Biochemist: The target is a chorismate mutase from Pseudomonadota: MKAPNQCKNLEDVRVGIDAIDKEIITLLSRRLGYVLTAANYKKTEADIPAPERVKVMLKDRRSWAQEAKISSEFITALFEHIIQWYINTQILHWRELDKTKEKKDGF

The starting design is a 77-residue minibinder: MSAKERAKAYAQRLIRAAERIMDRVEGIDERLDDYAFQIYWHSKTVVYFLENGVPMEVVRIALRRAEKAIRKYRRAA

Backbone model:
Amino acid sequence: MKAPNQCKNLEDVRVGIDAIDKEIITLLSRRLGYVLTAANYKKTEADIPAPERVKVMLKDRRSWAQEAKISSEFITALFEHIIQWYINTQILHWRELDKTKEKKDGF
Amino acid sequence: MSAKERAKAYAQRLIRAAERIMDRVEGIDERLDDYAFQIYWHSKTVVYFLENGVPMEVVRIALRRAEKAIRKYRRAA
């Protein structure tokens, strides 16, 4: 993959973008693994997720966007969307775990 | 207007109200800012869930959390 300043035509640019997009998707998949694992350590659905944690997460991501020289408004909006989807997925996963726990414990 | 449309409109109003509160109290009253963020976030969650076909059982959890945050805000304000 050529660095952006080493691209000589539009095809070189498209190859670079596609490679980066594959990496982004892979990282989002790995992130999901941690989010689902976190559900194992939550006692109630109310723990998913605390707004206080979300506020800290968005604050840190805004700072990281500034360090990376990319729009912090764009990154904040992007991660709000990511977090919302993961919250839904984590709640559904937690409820499935809770059913299994009730089956184990409820007799 | 359907129950889903009413819930979405309500959550959108809460988002705007929470944004106004946070704009006013950010850097001034951390406790009120935290409660306003809770209203904001849970209300955004309600809108997101409704737009993405999430079961109403789950949507109602987010809605109850938004309303709890409103009560916390009102007590502190």

How does it sit?

Structural biologist: Its second helix lies across the target from P51 and K55 to Q84 and I91, while its third reaches target A46 and R95. All structures and outcomes here are computed rather than measured.

Biochemist: Call the best binder so far the parent sequence. Is the first trial, Y48S, worth synthesizing for tighter binding?

Structural biologist: Probably not; predicted binding is about the same, so the parent stays. On helix 2, tyrosine rests against target Q84 and W85, while serine only grazes Q84. That packing seems dispensable.

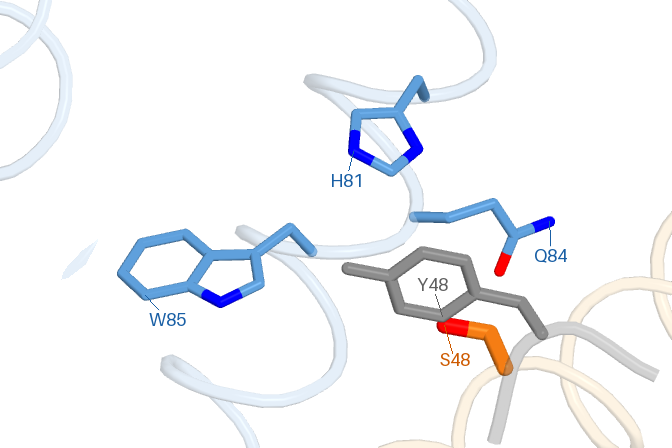
Y48S near target H81, Q84 and W85, with the old side chain gray, the new one orange and target residues blue. Throughout, dashed lines are the polar contacts of just the one model drawn; some don't hold up in repeat predictions, and the text doesn't count them.

Biochemist: Is V54M, in the binder's loop, harmful or helpful?

Structural biologist: Helpful, by prediction, and it carries forward. Valine hardly reaches target N88, whereas the longer methionine settles against N88, I91 and L92, probably burying more hydrophobic surface.

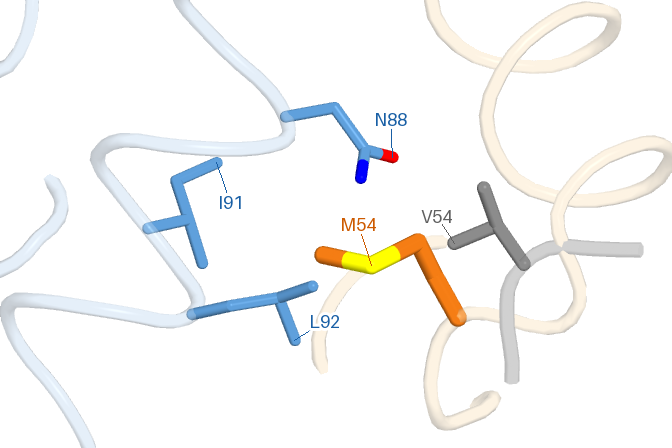
V54M near target N88, I91 and L92.

Biochemist: How would you characterise E57P, on helix 3?

Structural biologist: Essentially unchanged binding is predicted, so E57 stays. Proline gives up a salt bridge to target R95 and makes no lasting contact, suggesting that bridge contributes little.

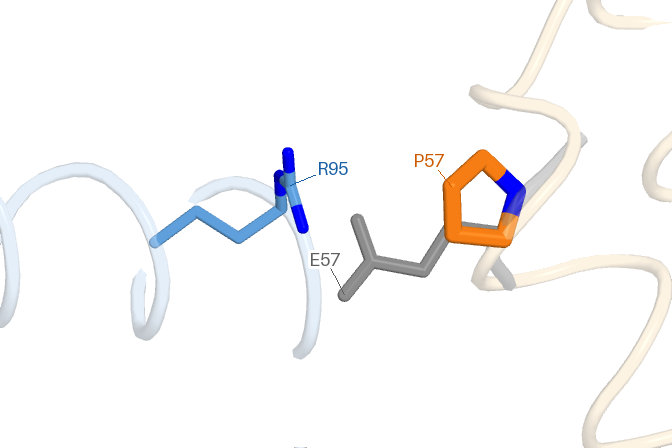
E57P near target R95.

Biochemist: Which binds more tightly, W41Y or the parent sequence?

Structural biologist: The parent, by a large predicted margin. The helix 2 tryptophan nestles among target P51, V54, E80, I83 and Q84. Tyrosine yields no reliable placement, perhaps because its smaller ring cannot fill that space.

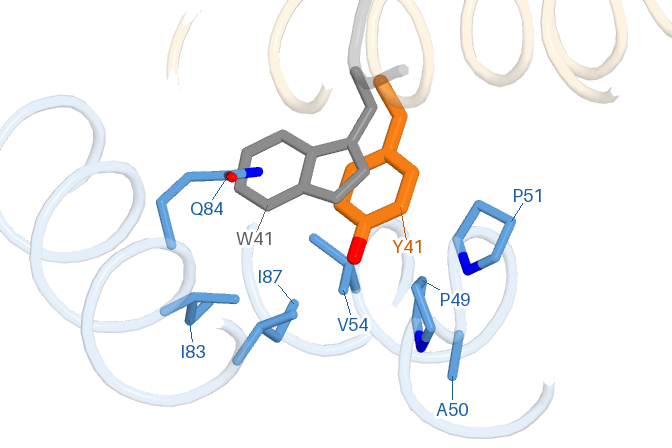
W41Y amid target P51, V54, I83, Q84 and I87.

Biochemist: Would you tag F37Y better, worse or a tie?

Structural biologist: Far worse, as modelled. One turn before binder W41, phenylalanine lies against target P51, V54, K55 and L58. With tyrosine the binding arrangement is uncertain; burying a hydroxyl in that largely nonpolar patch may be costly.

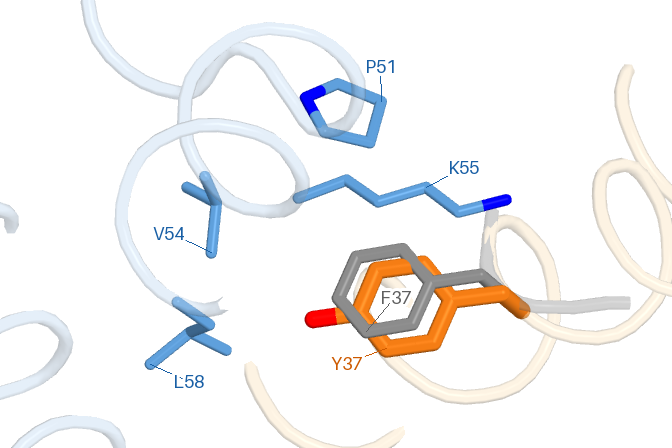
F37Y amid target P51, V54, K55 and L58.

Biochemist: With M54 now in the parent sequence, is Y48S worth making?

Structural biologist: Yes, predicted binding is far better, and it is kept. Tyrosine leans on target Q84, W85 and N88; serine touches Q84 and hydrogen-bonds to N88. Binder N52 now meets N88, and binder W41 gains packing and a backbone hydrogen bond with target P49. A small residue may let the helix seat better, though the earlier tie suggests the benefit depends on M54.

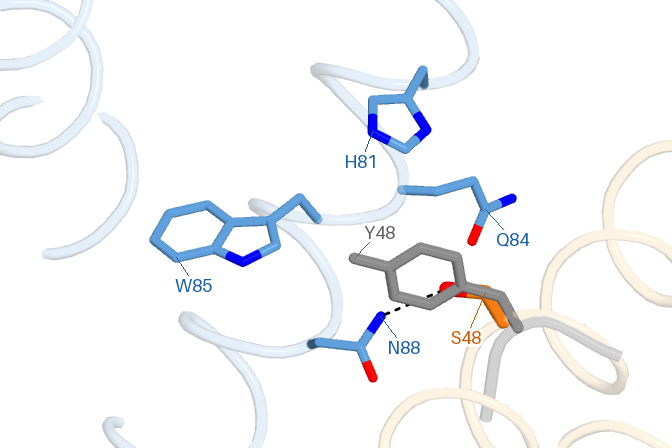
Y48S near target H81, Q84, W85 and N88.

Biochemist: Does N52S help or harm the complex?

Structural biologist: It is predicted to harm it greatly. Late in helix 2, asparagine's packing against target N88 gives way to a serine hydrogen bond. That exchange doesn't explain so large a drop.

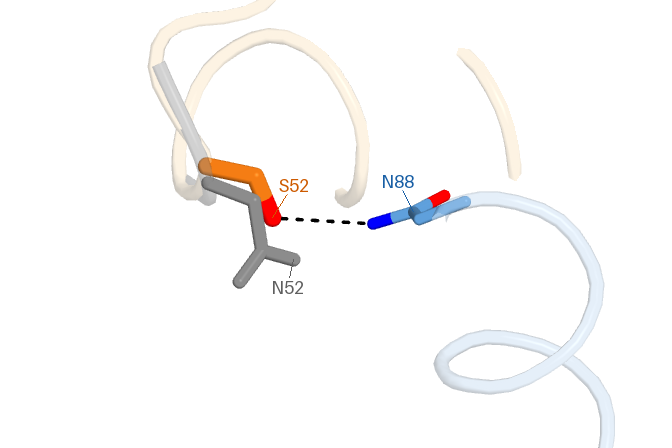
N52S near target N88.

Biochemist: Characterise H42Y+T45I+S48E, all on helix 2.

Structural biologist: Severely impaired binding is expected. Tyrosine adds target P49 to histidine's P51 contact. Isoleucine trades threonine's hydrogen bond to target Q84 for packing against P49 and I87, and glutamate loses serine's bond to target N88. The lost bonds may matter, but this trial isolates no edit.

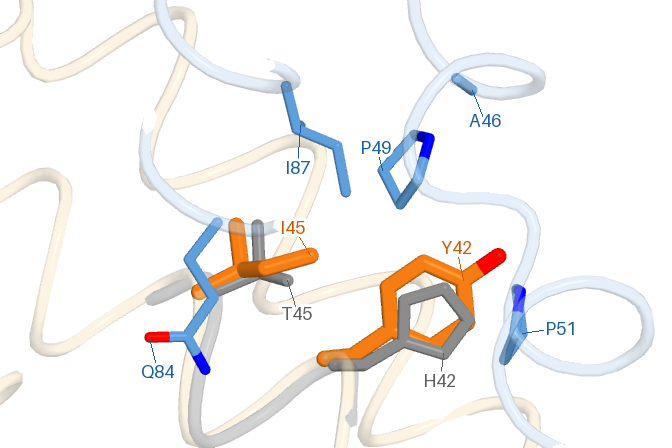
T45I and H42Y near target A46, P49, P51, Q84 and I87.

Biochemist: Compare M54Y with the parent sequence: which holds tighter?

Structural biologist: The prediction strongly favors the parent. Methionine covers target I91 and L92, while tyrosine meets N88 instead, and binder W41, F49 and N52 each lose packing. A rigid ring probably fits this patch less well than a flexible chain.

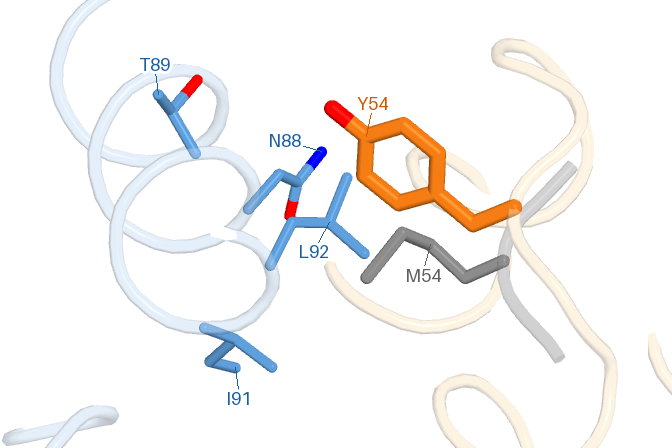
M54Y near target N88, T89, I91 and L92.

Biochemist: Better, worse or tie for S48N?

Structural biologist: Much worse, by prediction. Asparagine retains serine's hydrogen bond to target N88 and adds bonds to Q84, including its backbone. The contacts don't account for the loss, though the extra bulk might.

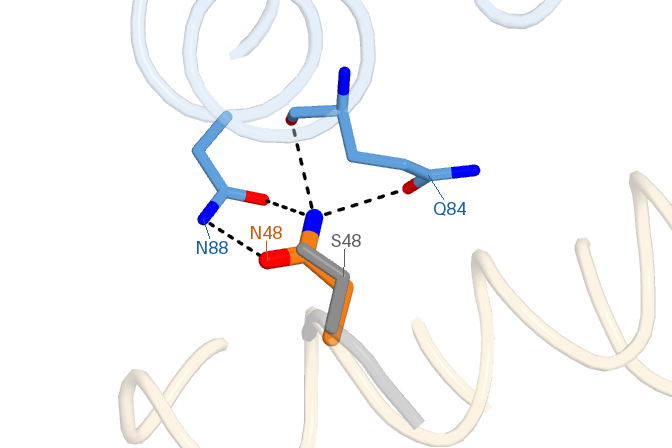
S48N near target Q84 and N88.

Biochemist: Would S48H be worth synthesizing?

Structural biologist: No, it is expected to bind far worse. Histidine lies against target Q84, W85 and N88, as tyrosine does, without serine's hydrogen bond. Binder W41 also loses its hold on target P49, supporting the idea that bulk here unsettles the helix.

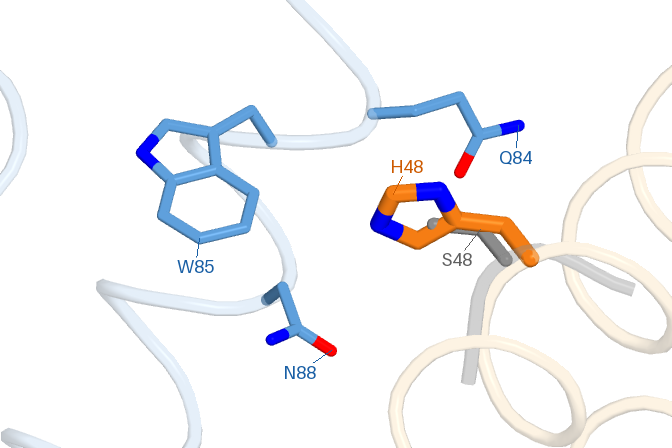
S48H near target Q84, W85 and N88.

Biochemist: Is R65E, on helix 3, helpful or harmful?

Structural biologist: Helpful in the model, so it joins the parent sequence. Both side chains touch target A46, but glutamate forfeits arginine's salt bridge to D47. Meanwhile binder H42 gains contact with target P49, and binder V58 with target R95. The benefit may be indirect, since the local contacts don't explain it.

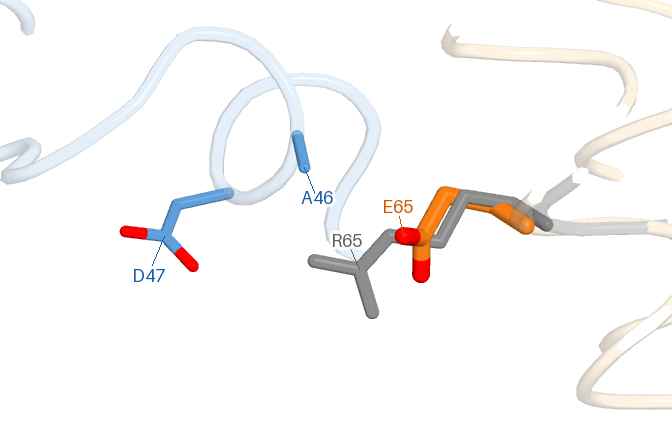
R65E near target A46 and D47.

Biochemist: What is the binding outcome of F49Q?

Structural biologist: Little change is predicted, and the parent stands. The helix 2 phenylalanine presses against target I87, N88 and I91; glutamine only brushes the latter two. The ring appears unnecessary despite its contacts.

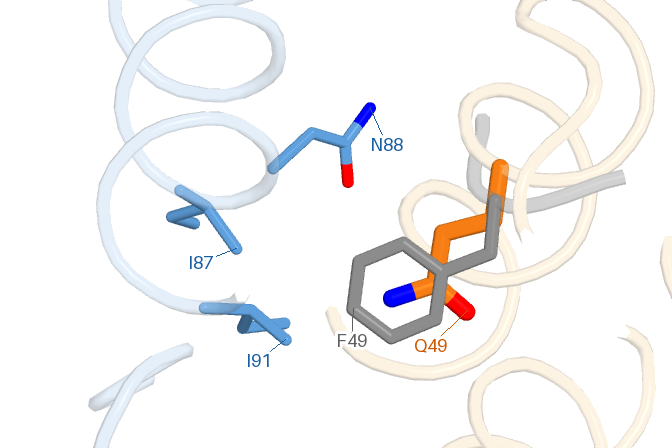
F49Q near target I87, N88 and I91.

Biochemist: Which binds more tightly, H42Y+F49L+V58S or the parent sequence?

Structural biologist: The variant is predicted to, and all three edits carry forward. Tyrosine keeps histidine's contacts with target P49 and P51, while leucine gives up most of phenylalanine's packing. On helix 3, serine replaces valine's contacts with target I91 and R95 by hydrogen bonds to E45 and R95. Binder N52 also gains a hydrogen bond to target N88. A hydroxyl plausibly suits those charged neighbours, but no edit can take the credit alone.

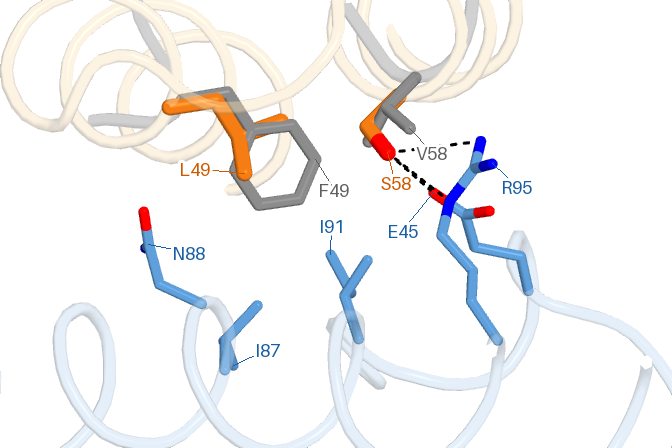
V58S and F49L near target E45, I87, N88, I91 and R95.

Biochemist: How would you tag T45I+S48E+L49F: better, worse or tie?

Structural biologist: Far worse, as computed. Phenylalanine firms up contact with target N88 and I91, and isoleucine reaches target I87. However, binder positions 45, 48 and 52 lose their hydrogen bonds to target Q84 or N88. Both trials containing T45I+S48E fare badly, which casts suspicion on the pair without separating them.

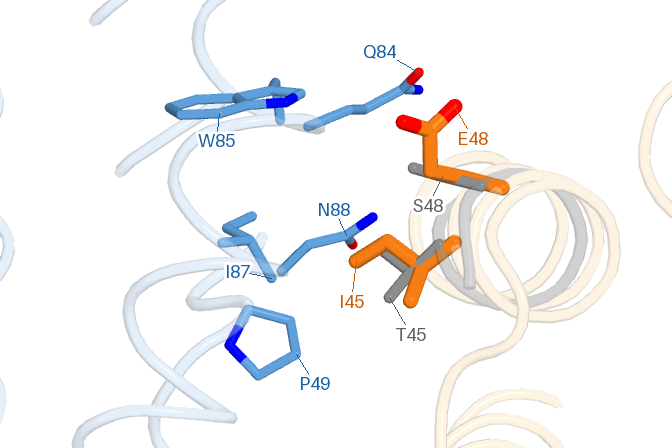
T45I and S48E near target P49, Q84, W85, I87 and N88.

Biochemist: Is L49R worth making for tighter binding?

Structural biologist: No, predicted binding is much weaker. Leucine only skims target N88 and I91. Arginine hydrogen-bonds to N88, but binder N52 loses its own bond there, and binder W41 parts from target P49. A long, charged side chain may disrupt a position that tolerates phenylalanine, glutamine and leucine.

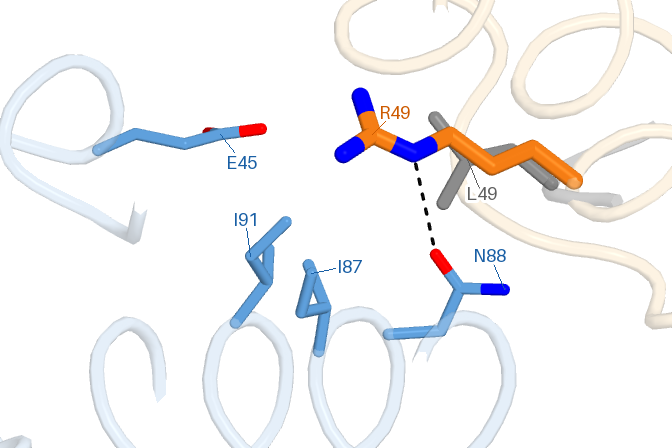
L49R near target E45, I87, N88 and I91.

Biochemist: Which design is best overall?

Structural biologist: The one carrying H42Y+Y48S+F49L+V54M+V58S+R65E. It has a confidently modelled interface and is predicted to bind far better than the start: MSAKERAKAYAQRLIRAAERIMDRVEGIDERLDDYAFQIYWYSKTVVSLLENGMPMESVRIALREAEKAIRKYRRAA

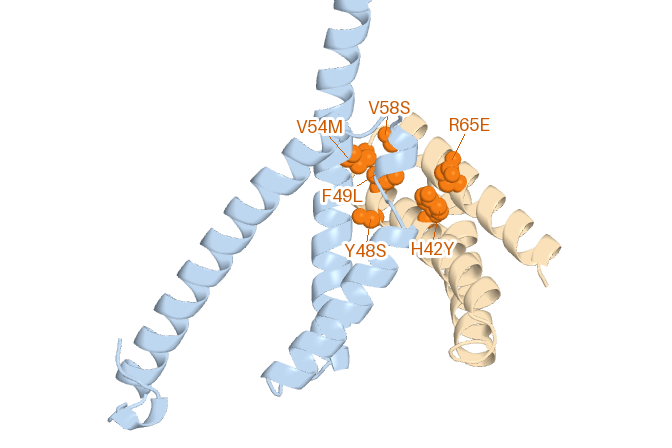
The final complex, with the target pale blue, the binder pale orange and side chains that differ from the start as orange spheres.

Biochemist: So what does this target want from a binder?

Structural biologist: The predictions favor an aromatic core, with binder F37 against target P51, V54 and L58, and binder W41 spanning target P49, I83 and I87. Beside it they favor compact polar residues, binder T45, S48 and N52, hydrogen-bonding to target Q84 or N88. A flexible, hydrophobic M54 in the binder's loop covers target I91 and L92.

Around these, binder E30, D33 and D34 pair with target K55, and binder K44 with target E80, though no trial tests them. On the binder, glutamate is preferred to arginine at 65, while Y42, L49 and S58 are supported only together. Position 57 seems forgiving, as does 49 among the uncharged residues tried.

The predictions argue against tyrosine at binder positions 37, 41 or 54, serine at 52, arginine at 49 and, once M54 is present, side chains larger than serine at 48.